Researcher: The target is a glyoxalase/fosfomycin resistance/dioxygenase domain-containing protein from Betaproteobacteria, and the binder is a 67-residue minibinder.

Target sequence: MPQISPYLSFDGDCAEAMRFYERVLGGKLVALMTYGEGPPELQATVPVAFHGRVLHACLDLDGQTLMASDTAGEACGGPYEGQKGVSLALTYPTVSDAQRVFQALSEHGKVVMPMQRTFWAETFGMAVDQYGTSWLINGGAMS

Starting binder: SEAERRRRILRRLARSLRRRARGFRNKRSAEFFLLHVVRIVRRAYGDTEEFREFEREIRRIIRENRQ

The two are predicted to dock like this:
Amino acid sequence: MPQISPYLSFDGDCAEAMRFYERVLGGKLVALMTYGEGPPELQATVPVAFHGRVLHACLDLDGQTLMASDTAGEACGGPYEGQKGVSLALTYPTVSDAQRVFQALSEHGKVVMPMQRTFWAETFGMAVDQYGTSWLINGGAMS
Amino acid sequence: SEAERRRRILRRLARSLRRRARGFRNKRSAEFFLLHVVRIVRRAYGDTEEFREFEREIRRIIRENRQ
């Protein structure tokens, strides 16, 4: 079976976003490299102003990976338009973990659906975080 | 020539990327890092012979990293 791994794009705040996800989700940030930390030959392919942008980041969530980078503008095929049409779903065994994570992800973002009981989960909510990533949060088993 | 100069630059880059890829703790992360770099270099150098040589070298690095 293939593995699926999300790969997020940001417009300059990838490092801040990925450190935030490490704090909130409890994983381990196993790669975080800017263009300025890369080989000089690669640095020469982008404007100097972009050397602080993230070339590659990877968060390890107990063997699952969340990868990301910052757009390099024209080098990545056009202007950044935000993340669209995708959500990341998190499922927690407990309601308390789900509520804690939902609160953290939504705090400076947007609550799309407040945490509430559904037919499939003790609690469920939808949020867009401060960095523009859309989240679906499930907590607890129904019964 | 300019092509020879660009070829030498890309060969240096490939050697640097090989060393960095060996330092990755996650092999899938290393592969996506390398493929993302190939995409960046393609836009900067176009679909030239020197780029295609670089791309072949990066694919070799990926194969070796899987072993």

How does the binder sit?

Modeller: Every structure and outcome here is a computed prediction, with no assay behind it. The binder's first helix lies along target P39 and E41, with binder R12 forming a salt bridge to E41. The following loop and second helix cross the target's strands, around M33, L55, H56 and M67, and that helix continues to target L42 and T45. This design is our template until a better one replaces it.

Researcher: Binder L13 packs against target P39 and E41. Does L13K leave binding intact?

Modeller: No, predicted binding is severely impaired, and no reliable pose emerges. Lysine might seem a partner for the glutamate, but it probably cannot replace leucine's nonpolar cover over the proline.

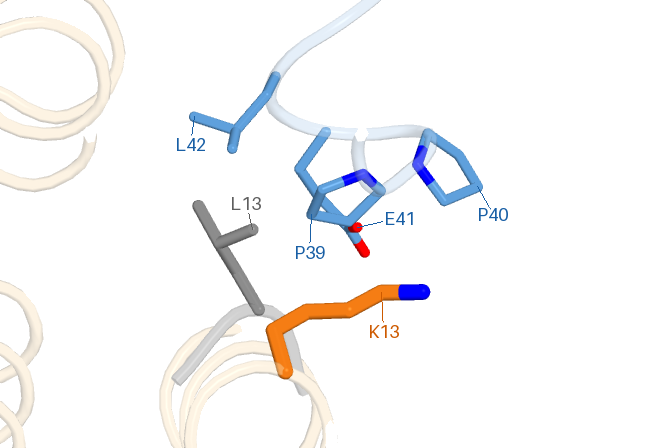
L13K near target P39 and E41, with the old side chain gray, the new one orange and target residues blue. In every panel, a dashed line is a polar contact in that particular model; the text goes by what most predictions agree on, which may be fewer bonds.

Researcher: Binder V37 rests on target L42. Is V37I likely to hurt the interaction?

Modeller: No, it probably stays about the same. Isoleucine keeps target L42 and reaches L55, while binder R12 adds packing against target E41. There seems to be room for an extra methyl group but little reward, so the template keeps valine.

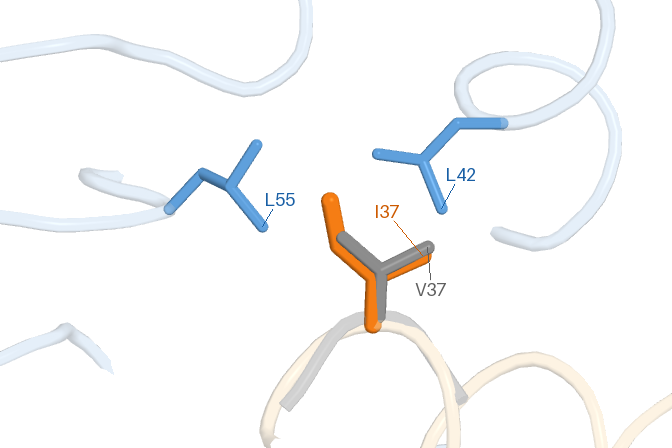
V37I beside target L42 and L55.

Researcher: Comment on whether L13H+F32M favours binding. Binder L13 covers target P39 and E41, and binder F32 lies on target M67.

Modeller: It strongly disfavours predicted binding, leaving no dependable pose. A polar replacement for L13 is a plausible cause, as with lysine, but the methionine's share cannot be separated.

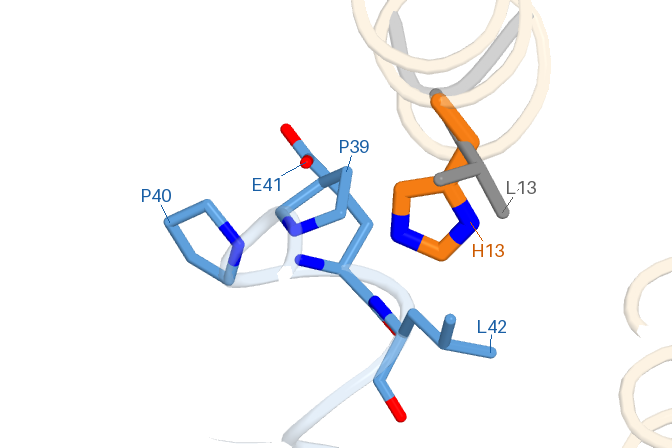
L13H laid onto the template's pose, near target P39 and E41.

Researcher: Does L13S+S29N leave binding intact? Besides the leucine on target P39 and E41, it changes binder S29, which hydrogen-bonds to target H56 through backbone and side chain and touches C58.

Modeller: No, binding is predicted to suffer badly, and the placement becomes uncertain. Serine would leave much of the leucine's space empty, and asparagine may fit poorly against target H56. Either could be responsible.

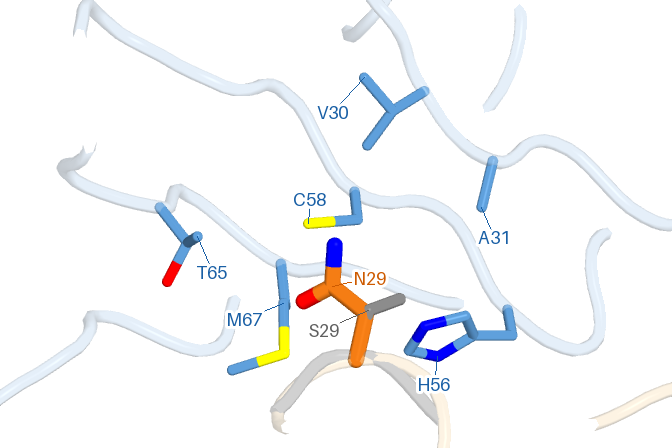
S29N laid onto the template's pose, near target H56 and C58.

Researcher: Binder R25 only grazes target K28, and binder Y45 only grazes target T45. Is R25F+Y45L likely to hurt?

Modeller: Yes, it likely hurts a great deal, with no convincing pose. Such faint contacts do not explain the loss. The binder's own shape may be affected, through either swap.

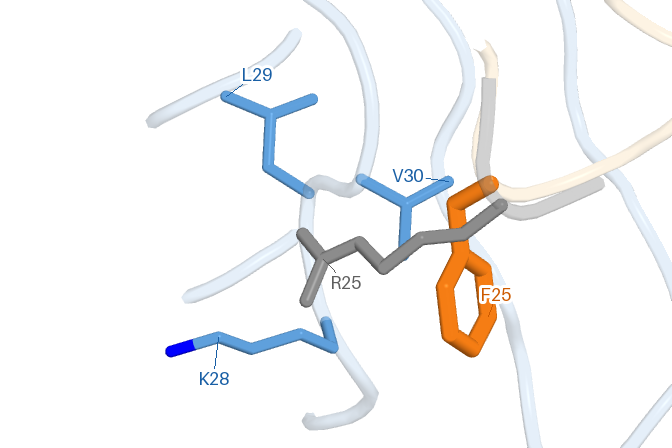
R25F near target K28, L29 and V30.

Researcher: Comment on whether F32S, which replaces the binder's ring on target M67, favours binding.

Modeller: It does neither in the prediction. Serine still touches target M67, which suggests the large ring is dispensable. The template is unchanged.

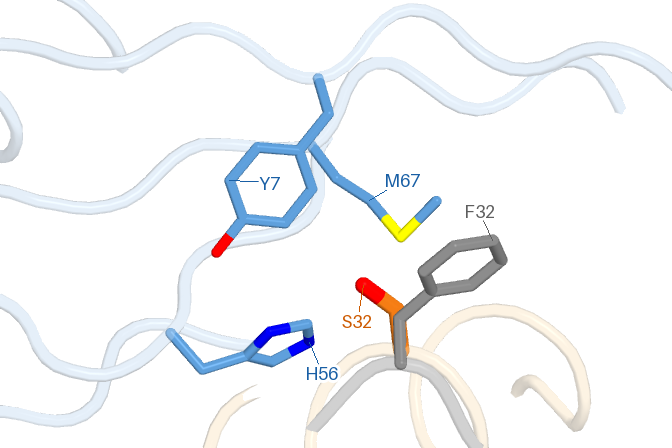
F32S near target Y7, H56 and M67.

Researcher: Binder H36 packs against target L55. Does H36K leave binding intact?

Modeller: Yes, and it improves predicted binding. Lysine trades that packing for a hydrogen bond to target S69. Its long, flexible chain probably brings a donor to a polar spot that histidine does not reach. H36K joins the template.

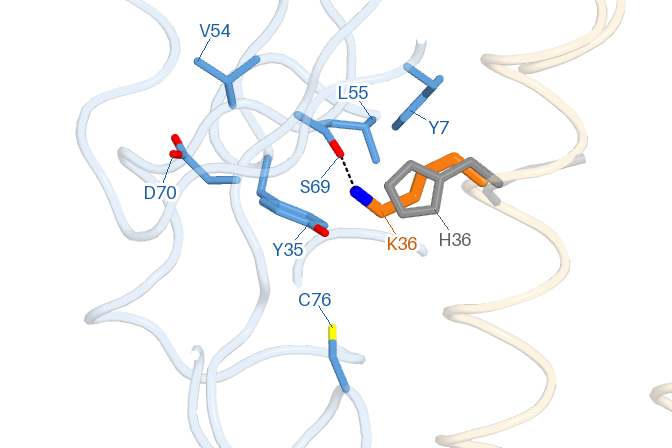
H36K near target L55, S69 and D70.

Researcher: Binder K36 now bonds to target S69. Is K36R likely to hurt?

Modeller: No, the interaction probably stays much the same. Arginine hydrogen-bonds to target Y35 and S69 and to the backbone of L55 and D70, and packs against L55 and S69. The richer network brings no clear gain, so a long, positively charged donor may be all this site needs. Lysine stays.

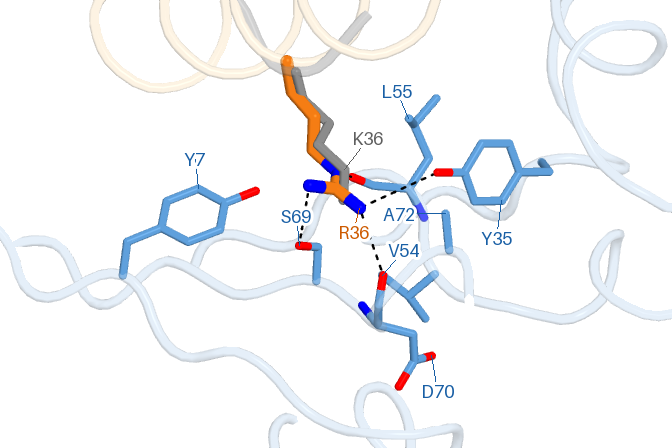
K36R near target Y35, L55, S69 and D70.

Researcher: Comment on whether R20I+F32A favours binding. Binder R20 hydrogen-bonds to the backbone of target E37 and lies against G38 and P39. In this template, binder F32 touches target Y7 and M67.

Modeller: It favours predicted binding. Isoleucine keeps only target P39, alanine keeps only M67, and binder F24 loses its contact with target M33. A shorter contact list does not explain a gain. Isoleucine may suit the nonpolar proline, and alanine is a good helix former, but neither can take the credit alone. Both enter the template.

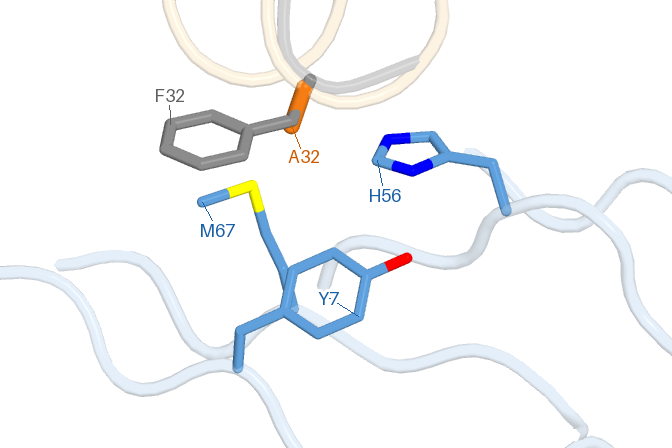
F32A near target Y7, H56 and M67.

Researcher: Binder F33 nestles among target M33, L55 and H56. Does F33Y leave binding intact?

Modeller: No, the predicted damage is large, and the binder has no trustworthy pose. Tyrosine adds only a hydroxyl, so I infer a snug, largely nonpolar pocket with no room or partner for it.

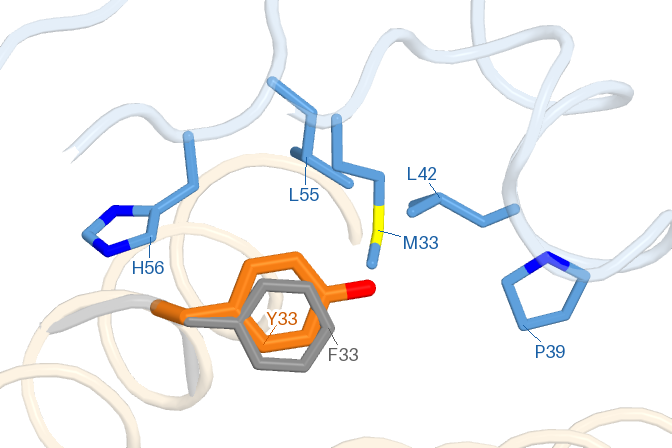
F33Y laid onto the template's pose, among target M33, L55 and H56.

Researcher: Binder N26, in the loop, just brushes target T65. Is N26G likely to hurt?

Modeller: No, predicted binding is about level. Glycine makes no lasting target contact, though binder I20 picks up target M33 and binder F24 picks up target A31. The asparagine apparently contributes little, and the template stands.

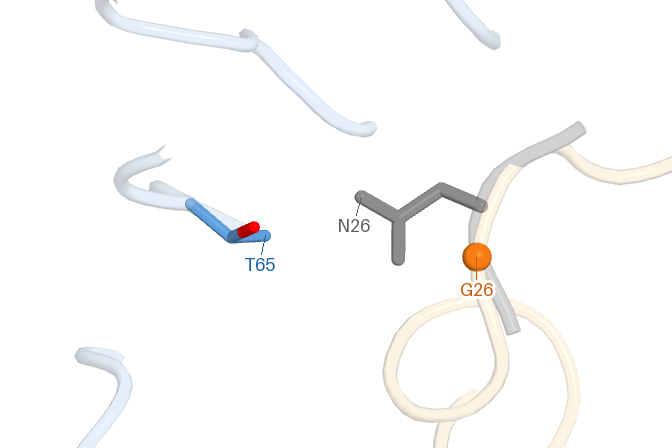
N26G near target T65.

Researcher: Binder L35 has no consistent contact with the target. Comment on whether L35A favours binding.

Modeller: It does neither, as modelled. Alanine also stays clear of the target and presumably supports the helix well enough. The template keeps leucine.

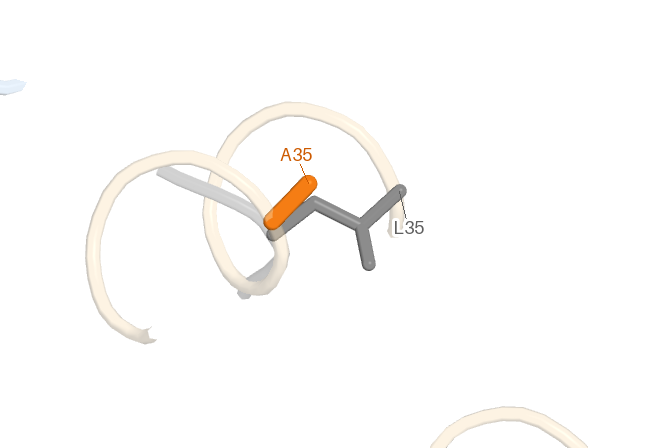
L35A, with no target residue close enough to be drawn.

Researcher: Does N26I leave binding intact, replacing the binder asparagine that skims target T65?

Modeller: Yes, and predicted binding improves. Isoleucine packs against target D60 and T65. Nearby, binder R28 gives up packing on target Q3, settles against T65, and gains hydrogen bonds to T65 and the G63 backbone. Since glycine changes little, the benefit probably comes from adding a branched, nonpolar side chain and repositioning that arginine, rather than from removing asparagine. N26I goes into the template.

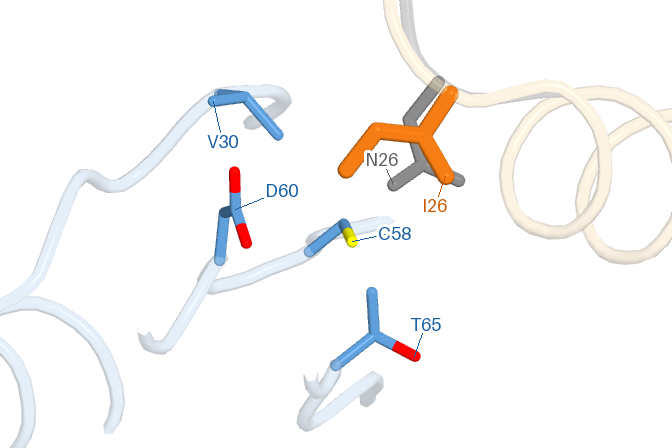
N26I beside target D60 and T65.

Researcher: Binder Y45 has only a glancing contact with target T45. Is Y45Q likely to hurt?

Modeller: Yes, it likely does. Glutamine makes no persistent target contact. Losing so light a touch hardly accounts for the result, so the tyrosine ring may help hold the binder's own helices in place.

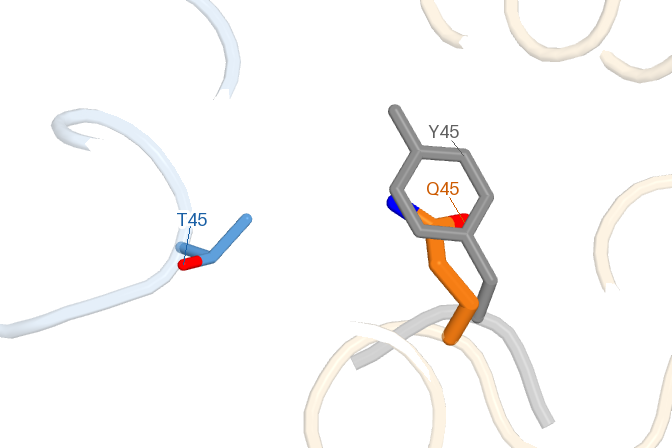
Y45Q near target T45.

Researcher: Comment on whether I9Y+Y45N favours binding. Binder I9 packs against target E41, and binder Y45 again just reaches target T45.

Modeller: It disfavours predicted binding. The new tyrosine keeps the packing on target E41 and adds a hydrogen bond to its backbone, while asparagine loses touch with the target. Binder I40 gains target T45, and binder R12 loses its packing on E41. Given Y45Q, removing Y45 could be enough to explain the decline, so the effect of I9Y remains open.

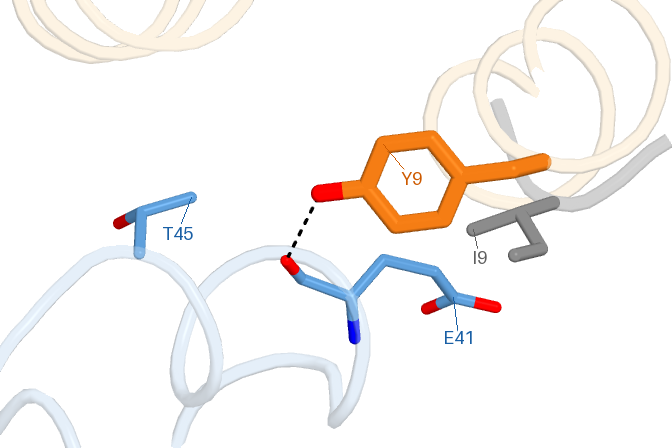
I9Y near target E41 and T45.

Researcher: Does F33H leave binding intact? It changes the binder ring held by target M33, L55 and H56.

Modeller: No, predicted binding falls sharply, with no settled pose. Histidine is smaller than phenylalanine and tyrosine is larger, yet both fare badly. Their shared polarity is a likely reason, though shape may matter too.

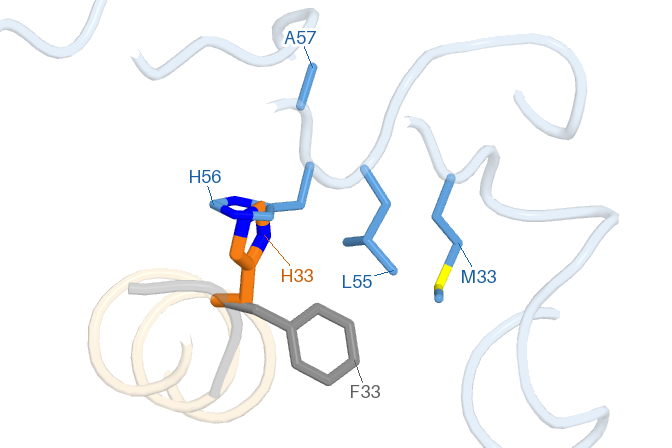
F33H laid onto the template's pose, among target M33, L55 and H56.

Researcher: Binder L17 makes no regular target contact, and binder V37 rests on target L42. Is L17W+V37F likely to hurt?

Modeller: Yes, it likely hurts severely, and no credible pose is found. Phenylalanine may overfill a space that accepts isoleucine, or tryptophan may disrupt the binder's own packing. This design cannot tell the two apart.

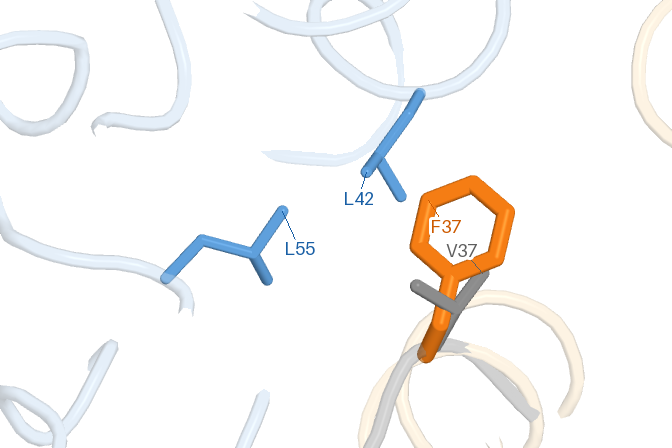
V37F laid onto the template's pose, near target L42 and L55.

Researcher: Which design is best overall?

Modeller: The template carrying R20I+N26I+F32A+H36K. Its predicted binding is far better than the starting design's, and its modelled interface is confident.

Final binder: SEAERRRRILRRLARSLRRIARGFRIKRSAEAFLLKVVRIVRRAYGDTEEFREFEREIRRIIRENRQ

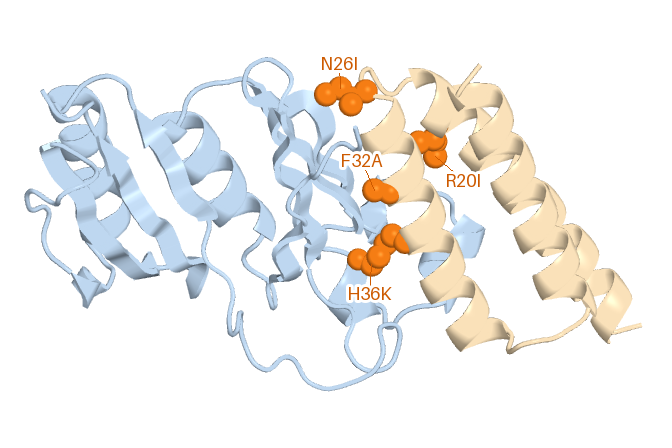
The final complex, with the target pale blue, the binder pale orange and the side chains that differ from the start as orange spheres.

Researcher: What does this target want from a binder?

Modeller: The predictions favour two nonpolar anchors: phenylalanine at binder position 33, among target M33, L55 and H56, and leucine at 13, over target P39 and E41. Binder I9, S16 and I20 extend the cover along that stretch, with R12 pairing with target E41. Position 37 suits valine or isoleucine against target L42, and binder I40 and A44 continue the packing toward target Y35 and T45.

On the strands, the predictions favour lysine or arginine at binder position 36 to reach target S69, and isoleucine at 26 against target D60 and T65, with binder R28 hydrogen-bonding alongside. Binder F24 and S29 hold target H56, though neither is varied alone. Position 32 can be small.

They argue against polar rings at binder position 33, lysine and probably other polar residues at 13, and adding bulky aromatics at 17 and 37 together. They also favour keeping binder Y45, since every design without it fares worse despite its faint contact. Extra contacts alone, as with V37I and K36R, do not guarantee better predicted binding.